The surface our binder covers takes in two strands, the loop between them and part of a helix. It belongs to the target, a DUF4177 domain-containing protein from unclassified Chloroflexota, and the binder is a nanobody. Every structure here, and every verdict on whether binding rises, falls or holds, comes from computation rather than measurement.

Target sequence: MVIKQDYGILTYYPGSETWVITFVSTTKEQNLEHRATASAGGVQEAVLEVLRLLGERGWEVFQVDGYIERDYPVYHLRRAVR

Starting nanobody: EVQLVESGGGLVQPGGSLRLSCAASGFTDPLVNGAWFRQAPGKEREGVSGINTLLSSTYYADSVKGRFTISSDNAKNTVYLQMNSLRPEDTAVYYCARLNYWREGVLSPDDVDYWGKGTLVTVSS

Here is the predicted structure of the unmutated complex.
């Protein structure tokens, strides 16, 4: 039996007054651009909250890329379709 | 089959209220990105309000802030627009829409992948 997977990419970068956190996926139903004000814990708390919310919808991180050549990591997420 | 079905339109006097409903069906997940657009005669379709149920985020056009409230019932896969203090300028066909991409602070027809048929709202003495 073949289990189909949805795939998504979460990235983030600084905007003018906020951090911009994006999630783009093969489903498109949960594609988003979220603007977060950095808290005392920094942008990582905002990213973790988005990851937590995506987790509630069945997404899991399976790979993190790009640290050496990028300012910020790229998160790869998957979710079973069937 | 994916469908968005609006209801709740009608004729109302200035200062009155209406509640629009948009029932969504045929989606594999509950509707996450719902929105309302409107088009008055001779004008372009414009964004009115939107909701993202993942982020608990809402959008309102400046012209409707404080008068309109968007909400959702995820169990019924339905998005609502409560319209209070209606003005003649609110007269338009209102369209339910599903966004294929939620952008905070922006509501653009270019991000819509499904449109409803529209429901007419007339605000007139």
């Amino acid at each position: 039996m073949v289990i189909k997977q949805d795939y998504g990419i979460l990235t983030y970068y600084p905007g003018s007054e906020t951090w911009v956190i994006t999630f783009v996926s093969t489903t498109k139903e949960q594609n988003l651009e979220h603007r977060a004000t950095a808290s005392a814990g920094g942008v990582q708390e905002a990213v973790l909250e988005v990851l937590r919310l995506l987790g509630e919808r069945g997404w899991e991180v399976f790979q993190v890329d790009g640290y050496i050549e990028r300012d910020y990591p790229v998160y790869h997420l998957r979710r079973a379709v069937r | 089959e994916v469908q968005l079905v609006e209801s709740g339109g009608g004729l109302v006097q200035p200062g009155g209220s209406l509640r629009l409903s948009c029932a969504a069906s045929g989606f594999t997940d509950p509707l996450v990105n719902g929105a309302w657009f409107r088009q008055a005669p001779g004008k372009e379709r414009e964004g009115v309000s939107g909701i993202n149920t993942l982020l608990s985020s809402t959008y309102y056009a400046d012209s409707v802030k404080g008068r309109f409230t968007i909400s959702s019932d995820n169990a019924k896969n339905t998005v609502y627009l409560q319209m209070n203090s209606l003005r003649p300028e609110d007269t338009a066909v209102y369209y339910c829409a599903r966004l294929n991409y939620w952008r905070e602070g922006v509501l653009s027809p270019d991000d819509v992948d499904y449109w409803g048929k529209g429901t007419l709202v007339t605000v007139s003495s």

Numbering runs sequentially along each chain, with no antibody scheme. Residues belong to the binder unless marked as the target's. Each variant is compared with the baseline, the best design so far.

Problem: In CDR1, D29 forms a salt bridge with target R79 while lying near the like-charged target E29, and N33 hydrogen-bonds to that glutamate's backbone. If built, would the D29Y, N33E variant outbind the baseline?

Solution: Probably not; it is predicted to fall far short, with no reliable docking. Removing a salt bridge and adding an acid near target E29 could both contribute.

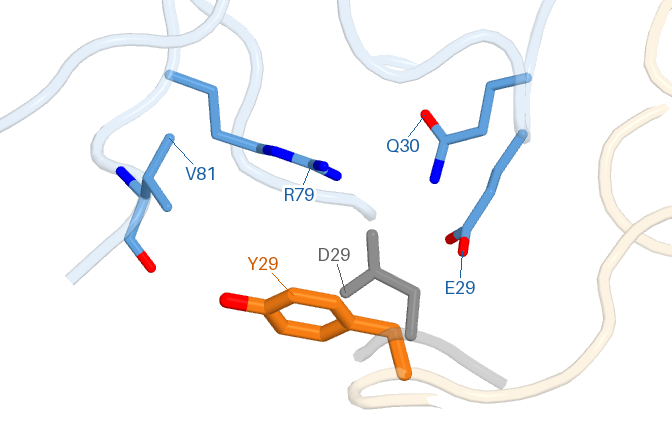
D29Y near target E29 and R79, with the old side chain gray, the new one orange and target residues blue. In every panel, a dashed line is a polar contact in that particular model; the discussion ignores those that don't recur across predictions.

Problem: Also in CDR1, T28 grazes target E29 and L31 has no lasting contact. Briefly, what do T28D and L31I do to binding?

Solution: Essentially nothing, by prediction, so the baseline stays. Neither new residue holds on to the target, suggesting that both sit at the margin of the interface.

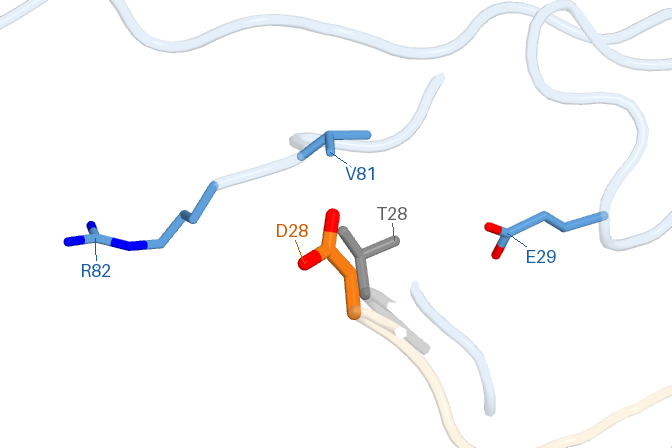
T28D with target E29, V81 and R82.

Problem: T28 brushes target E29, and V32 brushes target E29, Q30 and R57. In CDR3, W102 pairs backbones with target N31 and E33 and rests against target L32. True or false: T28R, V32R and W102I together would favor binding.

Solution: False; predicted binding falls steeply, and no trustworthy complex emerges. Arginine may crowd position 32, or isoleucine may poorly replace the aromatic ring.

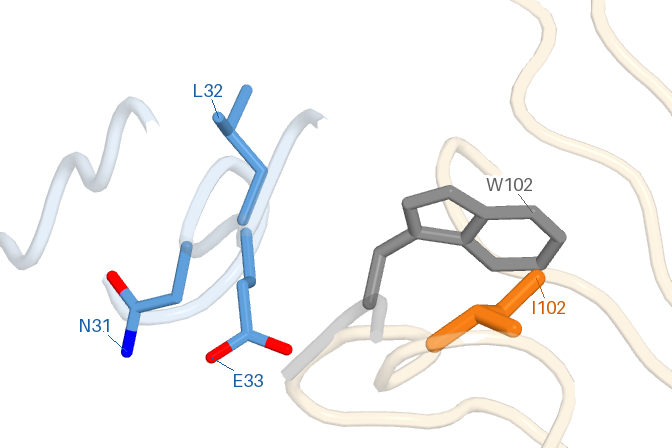
W102I beside target N31, L32 and E33.

Problem: D29 pairs with target R79. CDR3's Y101 lies across target V24, N31, L32 and E33, hydrogen-bonding to the backbone of that leucine. Should we expect D29R with Y101N to keep, gain or lose binding?

Solution: It is likely to lose a great deal, and its placement is uncertain. Arginine could repel target R79, while asparagine is probably too small to cover the strands.

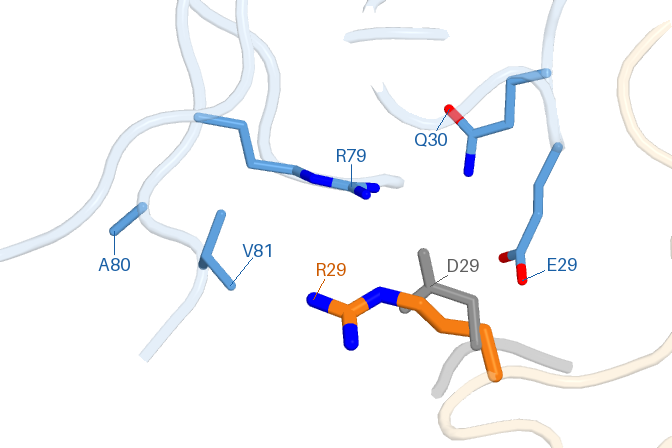
D29R with target E29, Q30 and R79.

Problem: CDR2's T53 just reaches target R57. W102 and E104 both pair backbones with the target strand around E33, and E104 also bonds to target H34 and the backbone of target R35. Would T53W, W102S and E104Q beat the baseline?

Solution: Probably not; the prediction is far worse, without a dependable binding mode. Backbone bonds are possible with serine and glutamine too, so the lost ring, lost charge or added bulk may be responsible.

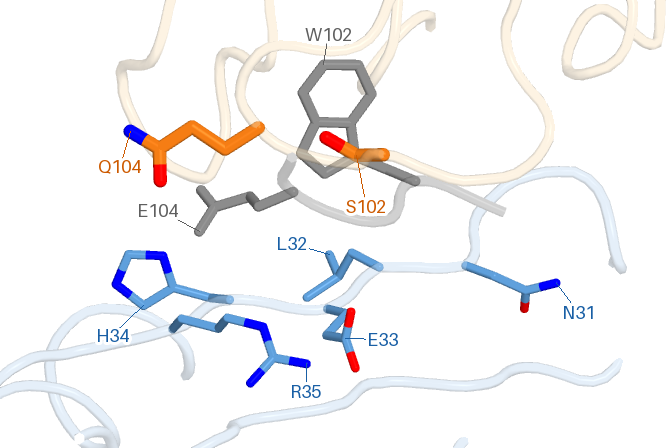
W102S and E104Q along target N31 to R35.

Problem: T28 skims target E29, CDR2's L55 leans on target L32 and H34, and Y101 spans the strands. In short, how do T28D, L55M and Y101G affect binding?

Solution: They are predicted to impair it severely, leaving no convincing complex. T28D was tolerated earlier, so suspicion falls on the other edits, especially glycine, which removes the ring and may loosen CDR3.

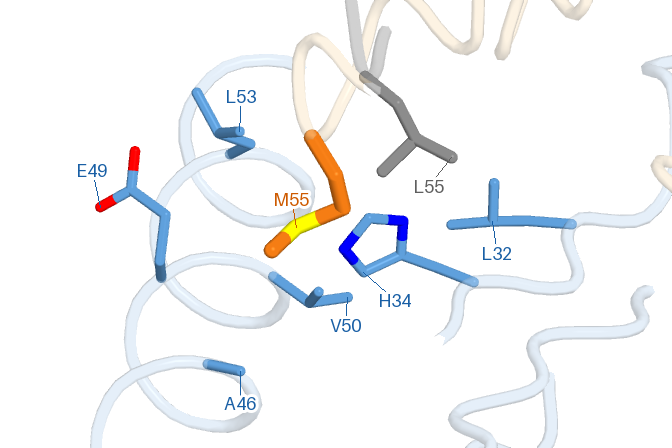
L55M near target L32, H34 and L53.

Problem: CDR1's P30 lightly meets target R57, while E104 holds target E33, H34 and R35. True or false: P30D with E104D would favor binding.

Solution: True, by prediction, and this becomes the baseline. D30 forms a salt bridge with target R82. D104 keeps the glutamate's hydrogen bonds and also nestles against target R35, while T53 gains a backbone hydrogen bond to target R57. Both acids plausibly suit their basic surroundings, though we cannot divide the credit.

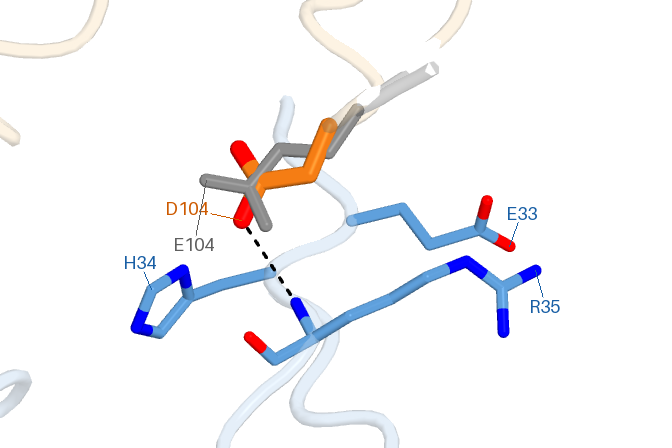
E104D with target E33, H34 and R35.

Problem: T53 now has that backbone bond to target R57, and CDR3's R98 forms a salt bridge with target E29. Is the T53E, R98S variant expected to keep, gain or lose binding?

Solution: It is likely to keep it, and the baseline stands. Neither new residue maintains a contact, and L31 loses one with target Q30. Perhaps these interactions contribute little, as is common for polar contacts exposed to water.

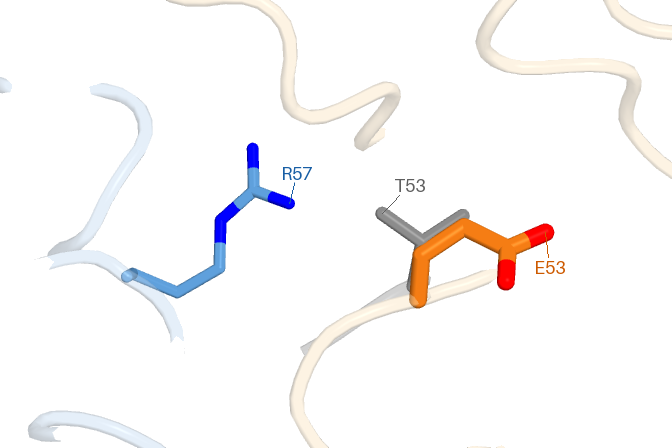
T53E beside target R57.

Problem: Y101 covers target V24, N31, L32 and E33, while V106, further along CDR3, makes no steady contact. Assuming Y101W with V106R were built, would it outbind the baseline?

Solution: Most likely, yes, and both edits are carried forward. W101 covers the same residues with a larger ring, and R106 forms a salt bridge with target E33, despite lying near target R35. Either gain might outweigh the contacts lost between L31 and target Q30 and between L55 and target L32.

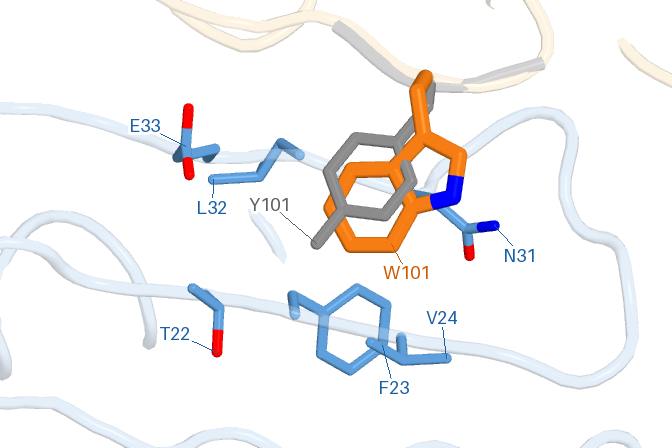
Y101W against target V24, N31, L32 and E33.

Problem: W102 pairs backbones with target N31 and E33, D104 grips target E33 through R35, and R106 bridges to target E33. Briefly, what follows from W102F, D104L and R106E?

Solution: Predicted binding is badly impaired, with no credible docking. Leucine's side chain cannot hydrogen-bond, and glutamate at 106 would face another acid. Phenylalanine is the mildest edit, but its own effect is hidden here.

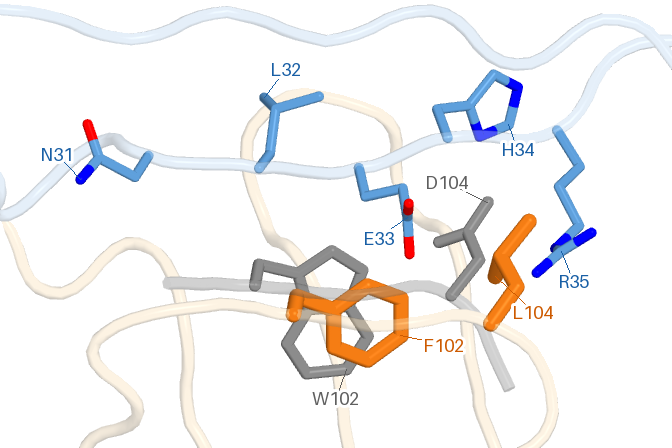
D104L and W102F along target N31 to R35.

Problem: In CDR3, N100 makes a backbone hydrogen bond with target N31, and W102 and D104 continue along that strand. True or false: N100Q, W102I and D104G would favor binding.

Solution: False; they are predicted to disfavor it strongly. Q100 pairs backbones with target N31, but I102 only grazes target E33, and G104 bonds to that glutamate alone. N33 and R98 shift from target E29 toward target Q30, and T53 loses its bond to target R57. The strand pairing seems to depend on the side chains supporting it.

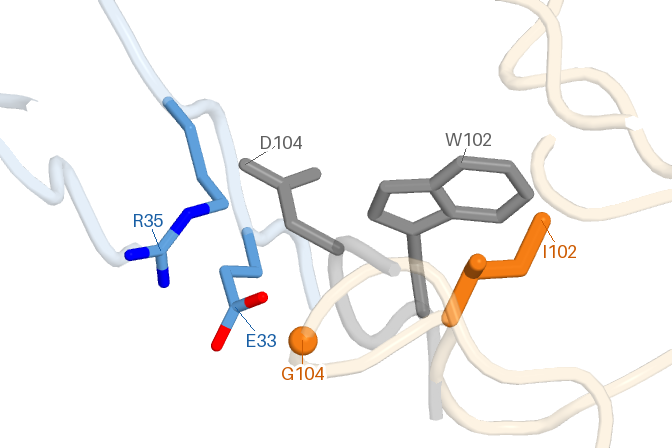
D104G and W102I with target E33 and R35.

Problem: T28 still grazes target E29, and L31 has no stable partner. On the present baseline, should T28D with L31I keep, gain or lose binding?

Solution: It is likely to keep it, so the baseline is unchanged. D28 stays clear, while I31 settles against target Q30 and R57. F27 reaches target E29, and Y114 hydrogen-bonds to target K28. Why these additions bring no predicted benefit is unclear.

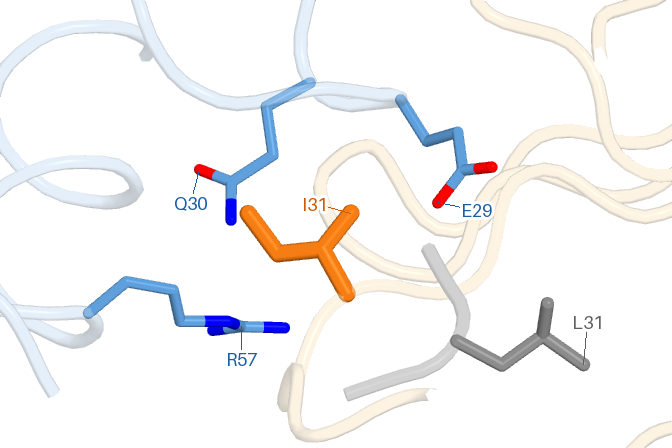
L31I with target E29, Q30 and R57.

Problem: D29 now bridges to target R79 and R82, W101 lies over the strands, and D104 holds target E33 through R35. Would a D29W, W101P, D104L variant beat the baseline?

Solution: Probably not; it is predicted to be far weaker, and its position is unresolved. The variant gives up acids near target arginines, and proline both removes the aromatic surface and constrains the backbone. Any of these might suffice.

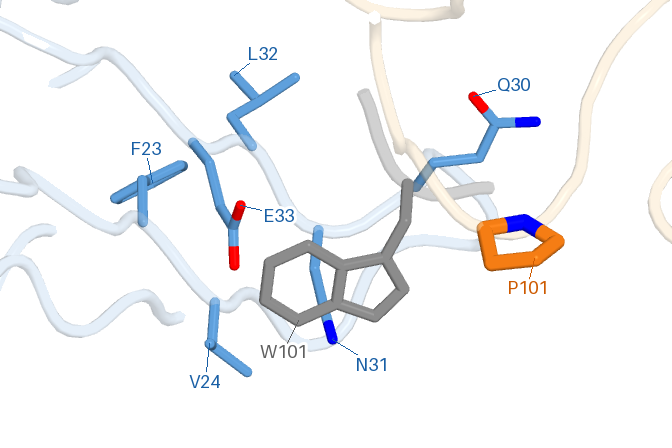
W101P near target V24, N31, L32 and E33.

Problem: L31 has no firm contact, L55 rests on target H34, and W102 pairs backbones with target N31 and E33. In brief, what do L31I, L55V and W102F do to binding?

Solution: They are predicted to improve it, and all enter the baseline. I31 brushes target R57. V55 and F102 keep their predecessors' contacts and, along with N52, close around target L32. N100 pairs backbones with target N31 and N33 leans on target E29, although R98 loses its salt bridge. A snugger fit around the leucine may explain the gain. Evidently F102 is acceptable, pointing to D104L or R106E in its earlier loss.

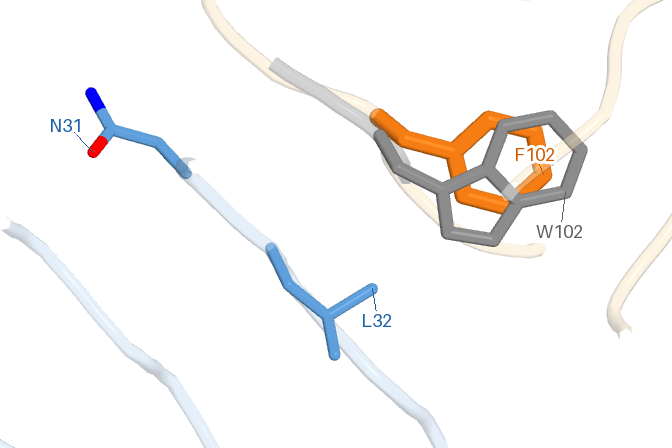
W102F beside target N31 and L32.

Problem: I31 skims target R57, W101 covers the strands, and F102 touches target L32 while pairing backbones with its neighbors. True or false: I31N, W101L and F102R would favor binding.

Solution: False; the predicted loss is large, and no reliable arrangement appears. Both aromatic rings go at once, and leucine and arginine probably cannot reproduce their flat contact surfaces.

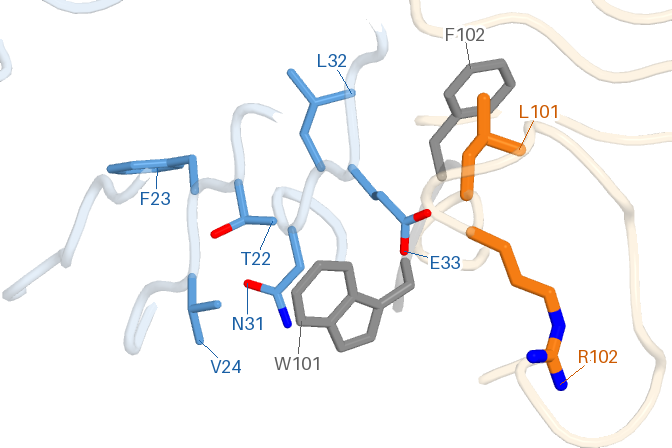
W101L and F102R near target V24, N31, L32 and E33.

Problem: W101 contacts target V24, N31, L32 and E33, and R106 pairs with that same glutamate. Do we expect W101K with R106Y to keep, gain or lose binding?

Solution: It is likely to lose heavily. K101 touches only target N31, and Y106 finds no lasting partner. N100 also loses its bonds to target N31, and R103 stops leaning on target E33. Losing the ring and salt bridge together seems to loosen the neighboring residues.

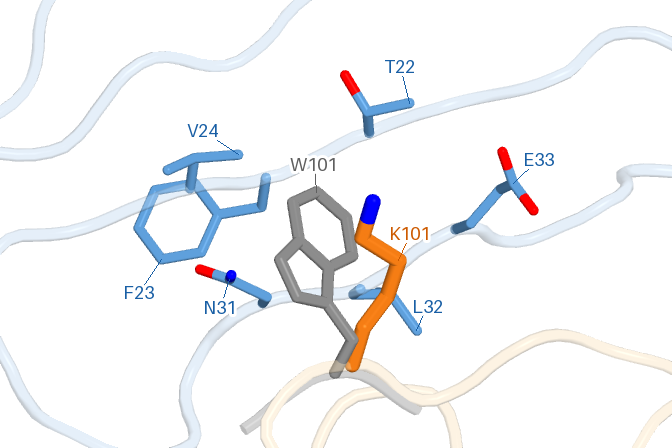
W101K with target V24, N31, L32 and E33.

Problem: CDR2's L54 sits against L53, L54 and R57 of the target helix, while CDR3's L99 grazes target E29. Assuming L54T with L99I were built, would it outbind the baseline?

Solution: Probably not; it is predicted to fall short. T54 still meets both target leucines and hydrogen-bonds to target R57, V55 reaches target L53, and I99 behaves much like leucine. However, N100 loses a hydrogen bond to target N31, and D29 approaches the like-charged target D6. Small, polar threonine may also cover the helix less well.

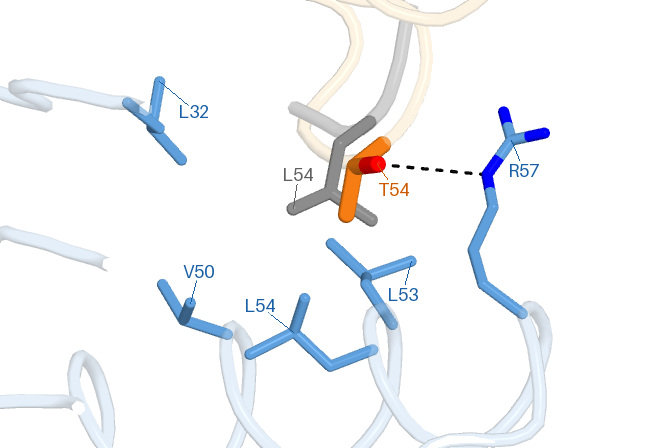
L54T against target L53, L54 and R57.

The best design overall carries P30D, L31I, L55V, Y101W, W102F, E104D and V106R. Its modelled interface is confident, and it is predicted to bind far better than the start.

Final nanobody: EVQLVESGGGLVQPGGSLRLSCAASGFTDDIVNGAWFRQAPGKEREGVSGINTLVSSTYYADSVKGRFTISSDNAKNTVYLQMNSLRPEDTAVYYCARLNWFRDGRLSPDDVDYWGKGTLVTVSS

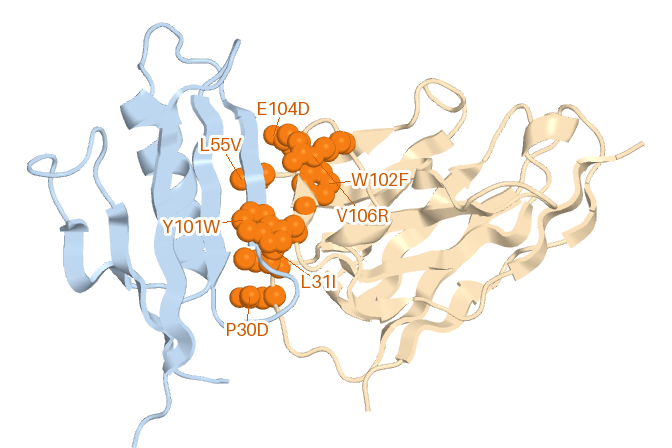
The whole final complex, with the target pale blue, the binder pale orange and side chains changed from the start as orange spheres.

So what does this target want? The predictions favor a CDR3 that pairs with the target strand from N31 to R35, supported by aromatic rings at 101 and 102 and an acid at 104. Tryptophan, phenylalanine and aspartate fill those places in the best design, with arginine at 106 facing target E33. They also favor hydrophobic residues at 54 and 55, against the target helix and target L32, and acids at 29 and 30 near target R79 and R82. Positions 28, 31, 53 and 98 tolerate some substitutions.

Because the edits came in groups, these preferences remain inferences. On that footing, the predictions argue against removing either ring, giving up the acid at 29 or 104, or placing an acid at 33 or 106 beside the target's own glutamates.